# Nanobody side chains at the interface with a bacterial isochorismatase hydrolase

Target, a bacterial isochorismatase hydrolase: MGKFFLDKTNAALVIIDIQDRLAAAMKVKNEVIKNCLHLIELSKMLNIPIVVTEQYPKGLGRTLVEIKEQLPVYQPIEKLTFSCCEEPNFLNEIKKLDKMSIILTGMETHICVLQTCIGLLREGFNVHIVRDAVCSRAKENWKTGIEFMRDAGAAITCTETVLFQLLKVAGTEEFKAISKKIK

Starting nanobody binder, numbered sequentially along the chain: QVQLQESGGGLVQAGGSLRLSCAASGRTSSLFLMGWFRQAPGKEREFVAAVRLNDGKTYNADSVKGRFTISRDNAKNTVSLQMNSLKPEDTAVYYCAAGYFSSVREEDYNYWGQGTQVTVSS

Co-folded model of the target and the binder:
Amino acid sequence: MGKFFLDKTNAALVIIDIQDRLAAAMKVKNEVIKNCLHLIELSKMLNIPIVVTEQYPKGLGRTLVEIKEQLPVYQPIEKLTFSCCEEPNFLNEIKKLDKMSIILTGMETHICVLQTCIGLLREGFNVHIVRDAVCSRAKENWKTGIEFMRDAGAAITCTETVLFQLLKVAGTEEFKAISKKIK
Amino acid sequence: QVQLQESGGGLVQAGGSLRLSCAASGRTSSLFLMGWFRQAPGKEREFVAAVRLNDGKTYNADSVKGRFTISRDNAKNTVSLQMNSLKPEDTAVYYCAAGYFSSVREEDYNYWGQGTQVTVSS
Repeated sequence: MGKFFLDKTNAALVIIDIQDRLAAAMKVKNEVIKNCLHLIELSKMLNIPIVVTEQYPKGLGRTLVEIKEQLPVYQPIEKLTFSCCEEPNFLNEIKKLDKMSIILTGMETHICVLQTCIGLLREGFNVHIVRDAVCSRAKENWKTGIEFMRDAGAAITCTETVLFQLLKVAGTEEFKAISKKIK
Repeated sequence: QVQLQESGGGLVQAGGSLRLSCAASGRTSSLFLMGWFRQAPGKEREFVAAVRLNDGKTYNADSVKGRFTISRDNAKNTVSLQMNSLKPEDTAVYYCAAGYFSSVREEDYNYWGQGTQVTVSS
């Protein structure tokens, strides 16, 4: 049961491949961006590390400006692998953070997100898939990716659930700032 | 928690200069943006200037461009607003503000100072 516990001291946020040309193909791109921005803001408030990846940026472009402008440091891990775990720079960075719980967001749900989720589970991490902060071009592929990751042992969650697990307590300055924005 | 304390307000003649300062204390290490808003009597609070703490990018309202310069000192967790060529229209309470988003909209700022009065006489 401890693997479903999400705590600000034991979590890292991972944003997979939210890039210009890939995002342009996504029907729900604006909702995913909005949810990612909520997660980024709370992560900054709580000192939760944020890791960003980019697939083949020469072909797919860079991380969307809306995301990039809000990152404390813009140092994306570039990859050609679909799984982030097959990129040594990613796996080394994740292990260096020393966080057992990984919050996954990004695109595509059924490709890079899925393969990264499986790789992280194999490495012994607890993985939380934010279902409304991941997307695929086709809804059926998104659904397949979510179901696959659930069957593999990831926690399937949503943005608001993650925000409130990390906040824990109403009435704080962090709670007031976040709840104002998600109304 | 983050606390913000303004200083440097006062009375100045038109054409003069003032330098406002804002010190942040508390849990400041993850603050992303600091800036200034102002509110004249009977008016809505309006954006003046802001600076991103990670890279120093600045934002200025059109009404103060060329006259006001915002700067940061991350080592002391302070920002300053150099106000030159002051006009009676600049008379307001100036509020320091800070947050975790890059924005010019007041609703995106999480922490606010008590304000410091700037009065520009003709």

All structures, and all gains, losses and neutral effects, are computational estimates rather than measurements.

## CDR3 and the target helices

Applied to the starting binder, Asn110Thr is predicted to favor binding strongly. In CDR3, Asn110 only grazes target Glu41, Met45 and Ala177, whereas Thr110 rests against target Glu173 and Ala177. Binder Tyr111 also gains a hydrogen bond to target Glu174, while binder Phe32 loses contact with target Pro72. The compact, methyl-bearing threonine may seat this end of the loop better on the helix. The change is carried forward.

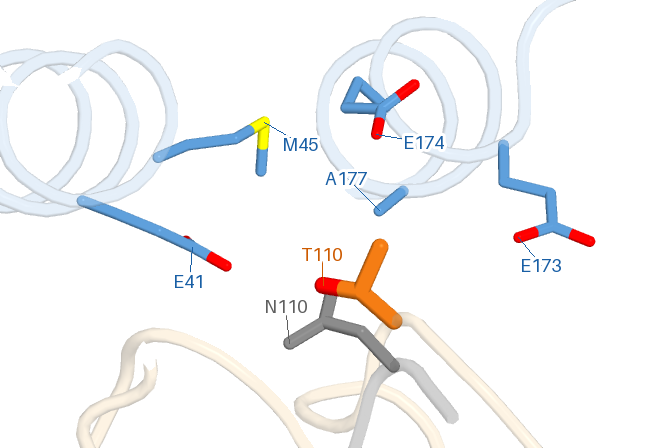
Asn110Thr, with the old side chain in gray, the new one in orange, and target Glu41, Met45, Glu173, Glu174 and Ala177 in blue. These views use one predicted model apiece and draw its polar contacts as dashes; the text goes by what most predictions agree on, which may be fewer bonds.

The next step, Ser102His, gives a large predicted affinity loss against the best design so far. Ser102 in CDR3 hydrogen-bonds through its backbone to target Gln70, and the variant cannot be placed reliably on the target. Histidine has the same backbone groups, so its ring may be the poor fit.

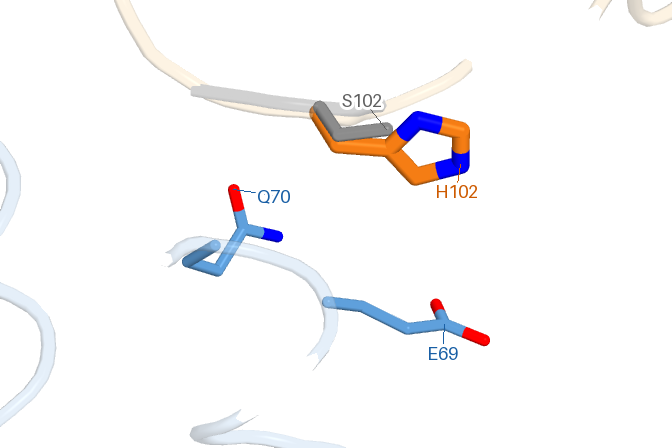
Ser102His beside target Glu69 and Gln70.

Should Asp108Glu + Tyr111Lys be adopted, the target is expected to be held much more weakly. In CDR3, Asp108 forms a salt bridge with target Lys181, and Tyr111 lies against target Glu173 and Glu174, hydrogen-bonding to the latter. No dependable binding mode emerges for the variant. Both new charges complement their neighbors, which suggests that charge matching alone is insufficient.

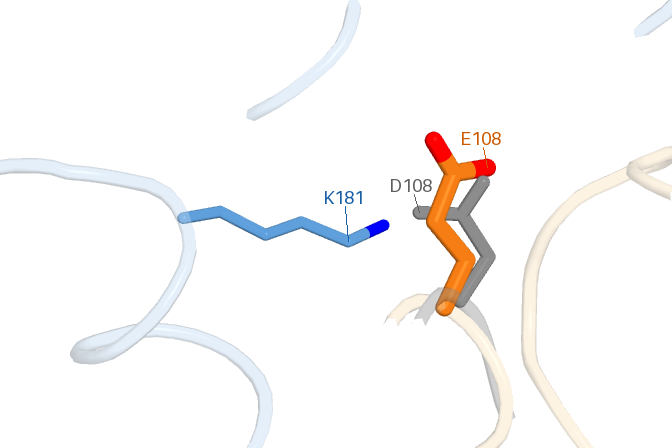
Asp108Glu near target Lys181, with the variant laid onto the earlier design's pose.

With Tyr111Phe, computed affinity falls sharply. The change keeps the ring and removes only the hydroxyl, the likely hydrogen-bond donor to target Glu174. That bond therefore appears important, although the variant's placement is too uncertain to confirm this.

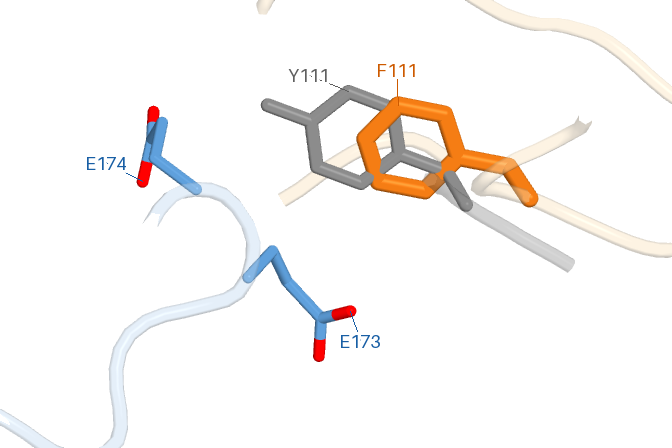
Tyr111Phe beside target Glu173 and Glu174.

Applied to the best design so far, Tyr100Gln + Thr110Asn is predicted to disfavor binding strongly. Tyr100 in CDR3 covers target Lys44 and Met45 and makes a backbone hydrogen bond to that lysine. The pair removes this ring and undoes the earlier beneficial change beside target Glu173 and Ala177. Either loss could explain why no well-defined complex results.

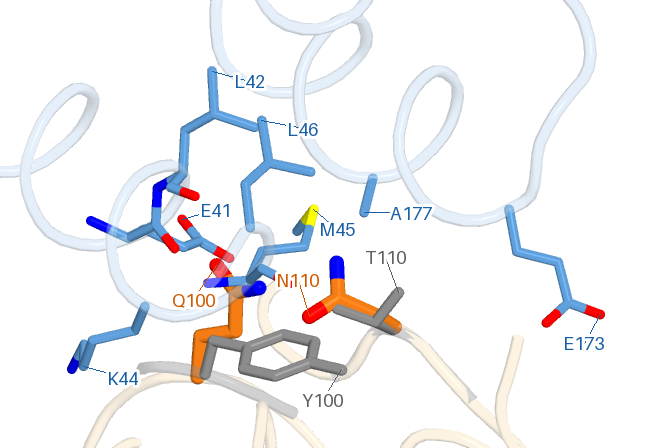
Tyr100Gln + Thr110Asn laid onto the earlier design's pose, near target Lys44, Met45, Glu173 and Ala177.

## The surface around target Lys44 and Gln70

The variant Ser30Asp + Asp108Leu shows a large predicted affinity loss. Ser30 in CDR1 hydrogen-bonds to the backbone of target Lys44. Aspartate cannot replace a hydroxyl as a donor, and leucine cannot keep the salt bridge to target Lys181. Both explanations are plausible, but the variant has no reliable pose to distinguish them.

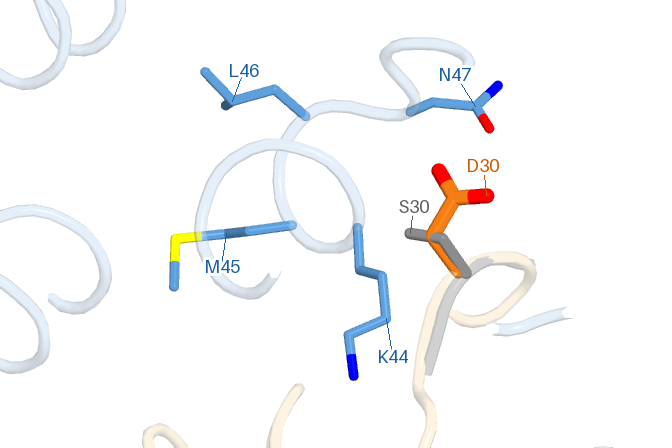
Ser30Asp laid onto the earlier design's pose, near target Lys44, Met45, Leu46 and Asn47.

Should Phe32Tyr be adopted, the target is expected to be held more weakly. Phe32 in CDR1 nestles against target Lys44, Gln70 and Leu71. Tyrosine keeps these contacts and adds hydrogen bonds to the backbone of target Glu69 and Leu71, so the contacts do not explain the decline. Stripping water from the hydroxyl may cost more than the bonds return.

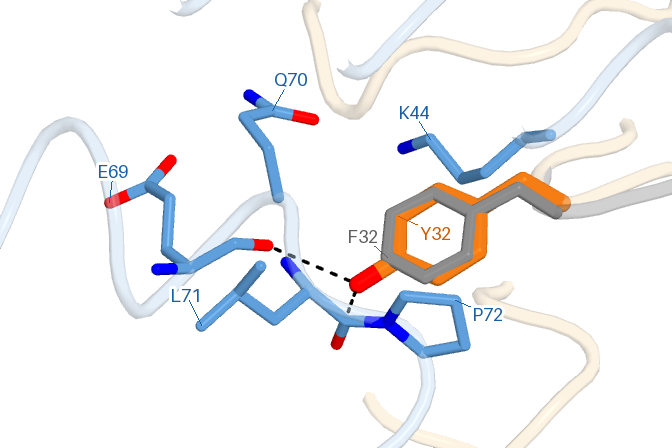
Phe32Tyr among target Lys44, Glu69, Gln70, Leu71 and Pro72.

In the event of Arg27Tyr + Phe101Arg, predicted affinity drops steeply. Replacing Arg27 in CDR1 removes a like charge near target Lys8. However, Phe101 in CDR3 lies against target Leu37, Glu41 and Gln70, and a flexible, charged arginine may substitute poorly for its ring. The variant's position is unresolved, and neither change is isolated.

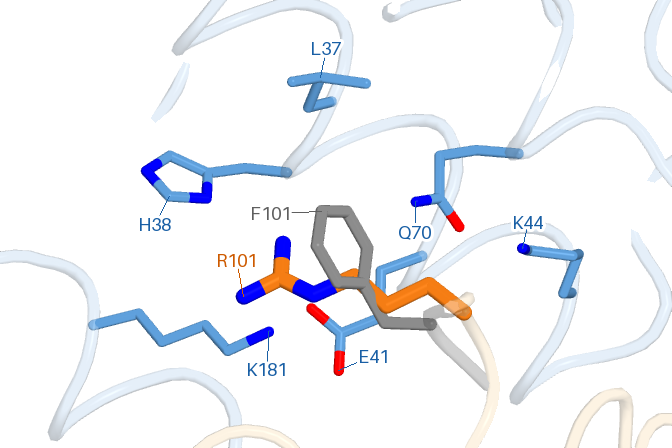
Phe101Arg laid onto the earlier design's pose, near target Leu37, Glu41 and Gln70.

Applied to the best design so far, Phe32Leu strongly disfavors modelled binding. Leucine remains hydrophobic but lacks the flat face that meets target Lys44, Gln70 and Leu71, and no convincing complex is obtained. Size or shape seems to matter here.

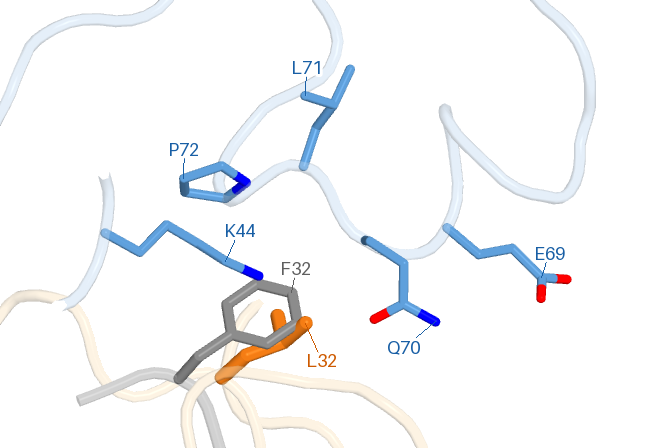
Phe32Leu beside target Lys44, Gln70 and Leu71.

The variant Phe32Met likewise gives a large predicted affinity loss. Methionine is flexible enough to adapt to many surfaces, yet the binder finds no settled position. Together with the leucine and tyrosine results, this suggests that the site prefers an aromatic ring without a polar tip.

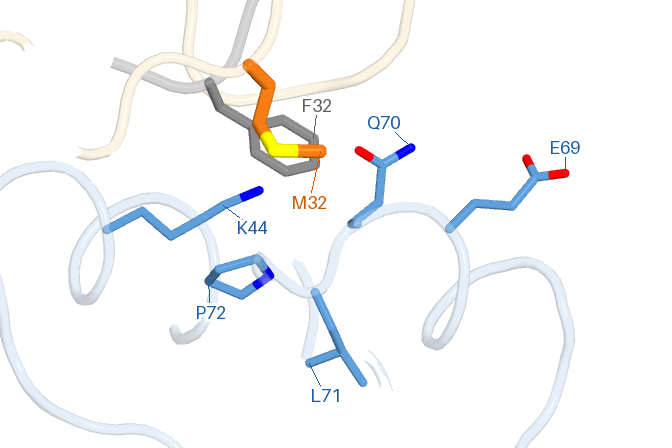
Phe32Met beside target Lys44, Gln70 and Leu71.

Should Tyr100Asn be adopted, the predicted hold on the target is much weaker. Asparagine could in principle keep the backbone bond to target Lys44, but offers little surface to lay over that lysine and target Met45. Although the new contacts are uncertain, this single change points to a role for the tyrosine side chain itself.

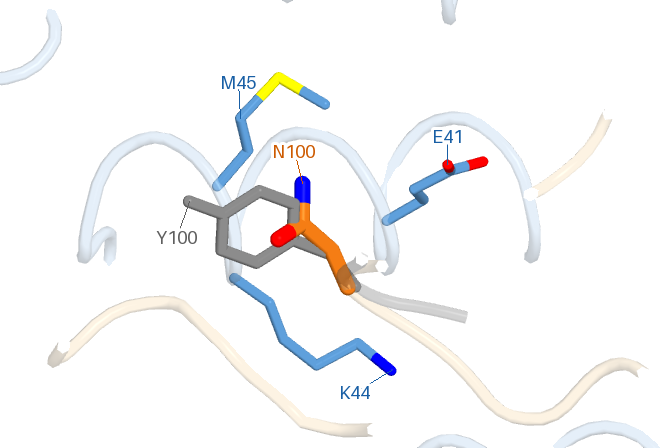
Tyr100Asn laid onto the earlier design's pose, near target Glu41, Lys44 and Met45.

With Asn54Val + Phe101Gly, affinity is expected to decrease greatly. Asn54 in CDR2 hydrogen-bonds to the backbone of target Pro72, which a valine side chain cannot do. Glycine removes the ring against target Leu37 and may loosen CDR3. The variant lacks a trustworthy pose, and either change could be responsible.

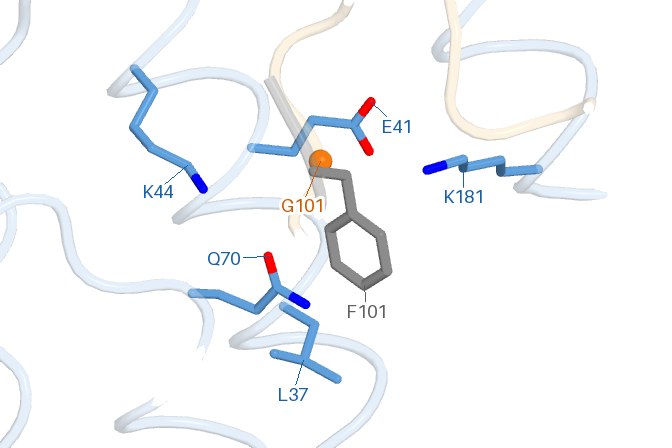
Phe101Gly laid onto the earlier design's pose, near target Leu37, Glu41 and Gln70.

Applied together, Phe101Tyr + Thr110Tyr are predicted to disfavor binding strongly. One adds a hydroxyl to the ring beside target Leu37, and the other puts a bulky ring where threonine meets target Glu173 and Ala177. Crowding at either site is possible, but the modelled complex is too uncertain to show it.

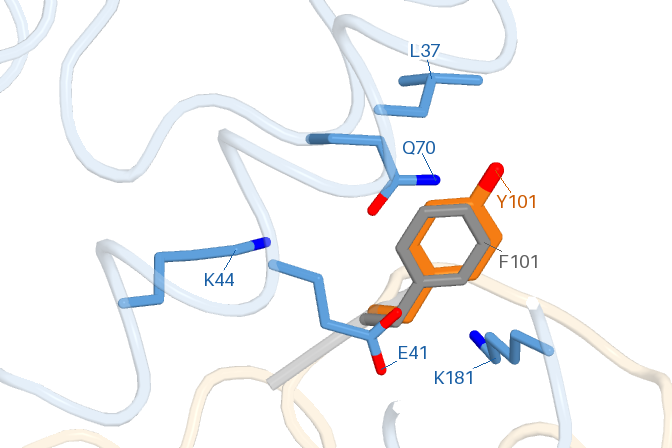
Phe101Tyr among target Leu37, Glu41, Lys44, Gln70 and Lys181.

The variant Phe32Tyr + Phe101Leu roughly matches the best design so far in predicted affinity. Tyr32 again bonds to the backbone of target Glu69 and Leu71, while Leu101 touches target Glu41 and Gln70 but no longer Leu37. Binder Arg52 and Lys57 lose, respectively, a hydrogen bond and a salt bridge to target Glu69, and binder Asp108 loses its packing against target Lys181. Since Phe32Tyr alone is unfavorable, leucine appears to compensate in this combination, for reasons the contacts do not reveal. The pair is not kept.

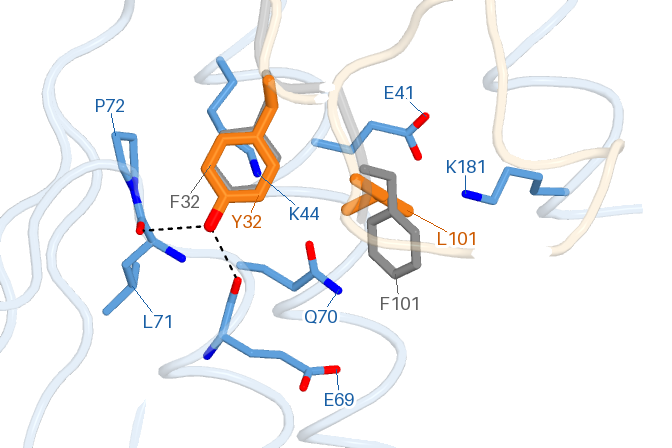
Phe32Tyr + Phe101Leu among target Glu41, Lys44, Glu69, Gln70 and Leu71.

## CDR3 beside target Glu69 and Lys181

Should Ser102Leu + Glu107Ile be adopted, the target is expected to be held more tightly. Leu102 keeps the backbone bond to target Gln70 and adds contact with target Glu69. Glu107 only brushes target Lys180 and Lys181, whereas Ile107 lies against both, plausibly along their hydrocarbon stems. This nonpolar contact seems to outweigh the loss of binder Lys57's salt bridge to target Glu69, and of packing by binder Asp108 and Thr110 against target Lys181 and Glu173, respectively. Neither change can be credited alone, and both are carried forward.

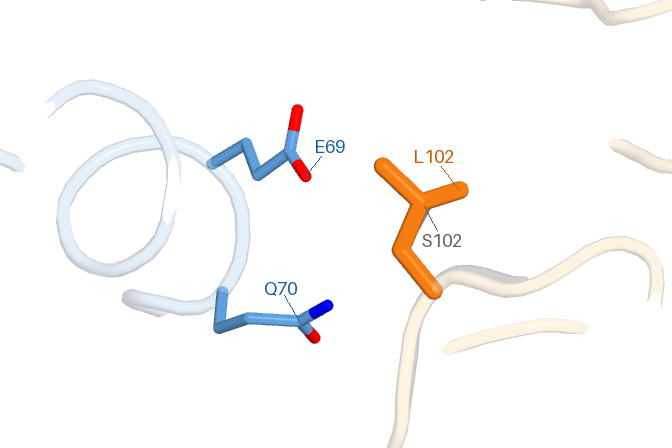
Ser102Leu beside target Glu69 and Gln70.

In the event of Leu102Asn, predicted affinity falls far below that of the best design so far. Asn102 retains the backbone bond to target Gln70 but gives up the contact with target Glu69. Binder Phe32 also loses contact with target Lys44, and binder Arg52 loses its bond to the target Glu69 backbone. Leucine's packing may therefore help position the neighboring loops.

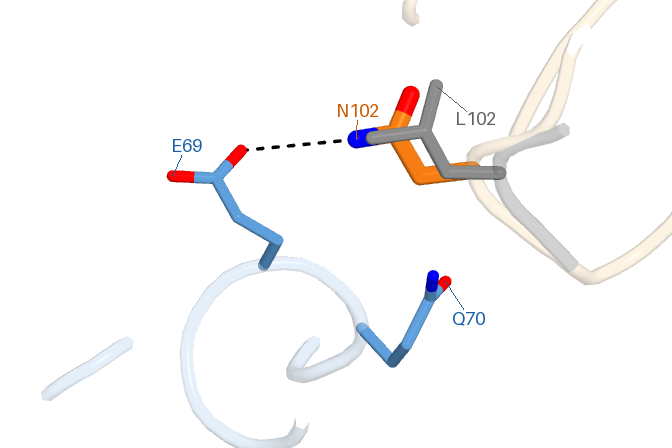
Leu102Asn beside target Glu69 and Gln70.

Applied to the best design so far, Ser30Asp + Asp108His is predicted to disfavor binding strongly. The pair removes both the serine that bonds to the target Lys44 backbone and the acid that pairs with target Lys181, leaving no credible pose. Ser30Asp is only ever tried alongside a change at binder position 108, so its own effect remains unknown.

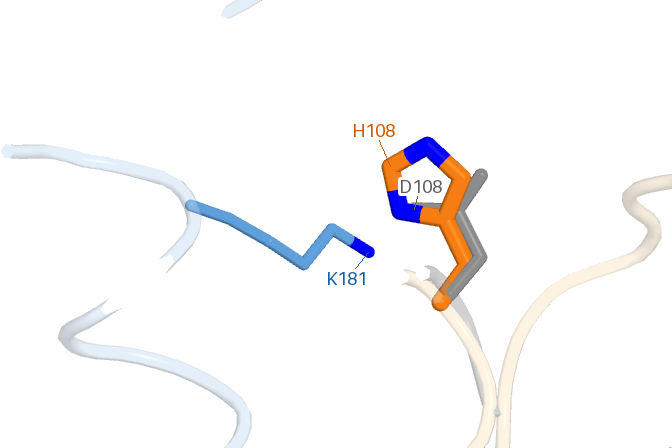
Asp108His laid onto the earlier design's pose, near target Lys181.

## The interface as a whole

The best design overall carries Ser102Leu + Glu107Ile + Asn110Thr: QVQLQESGGGLVQAGGSLRLSCAASGRTSSLFLMGWFRQAPGKEREFVAAVRLNDGKTYNADSVKGRFTISRDNAKNTVSLQMNSLKPEDTAVYYCAAGYFLSVREIDYTYWGQGTQVTVSS

Its predicted binding is far better than that of the starting nanobody, and its interface is modelled with moderate confidence.

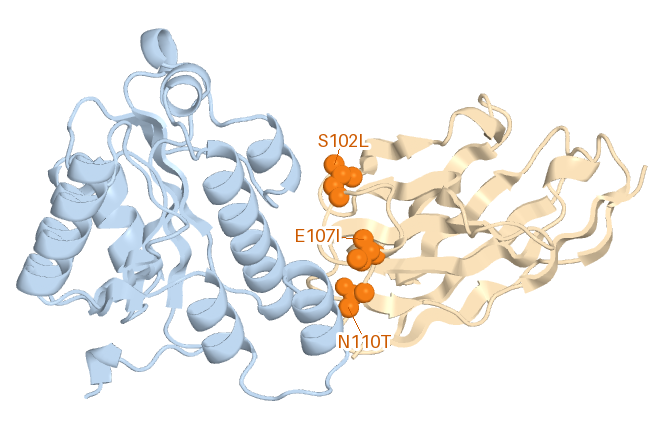
The whole final complex, with the target in pale blue, the binder in pale orange and the side chains that differ from the start as orange spheres.

Around target Lys44 and Gln70, the predictions favor broad packing surfaces from binder Phe32, Tyr100 and Phe101, with leucine tolerated at 101 when paired with Tyr32. They also favor binder Leu102 and Ile107 together, which lay nonpolar side chains against charged target residues, and a compact Thr110 against target Ala177.

Among the binder's polar groups, the Tyr111 hydroxyl facing target Glu174 has the clearest support. The favored design also retains the Asp108 salt bridge and hydrogen bonds from Ser30, Arg52 and Asn54 to the target backbone, although none of these residues is changed alone. The predictions argue against non-aromatic replacements at binder positions 32 and 100, histidine or asparagine at 102, and assuming that an extra hydrogen bond or a matching charge will improve binding.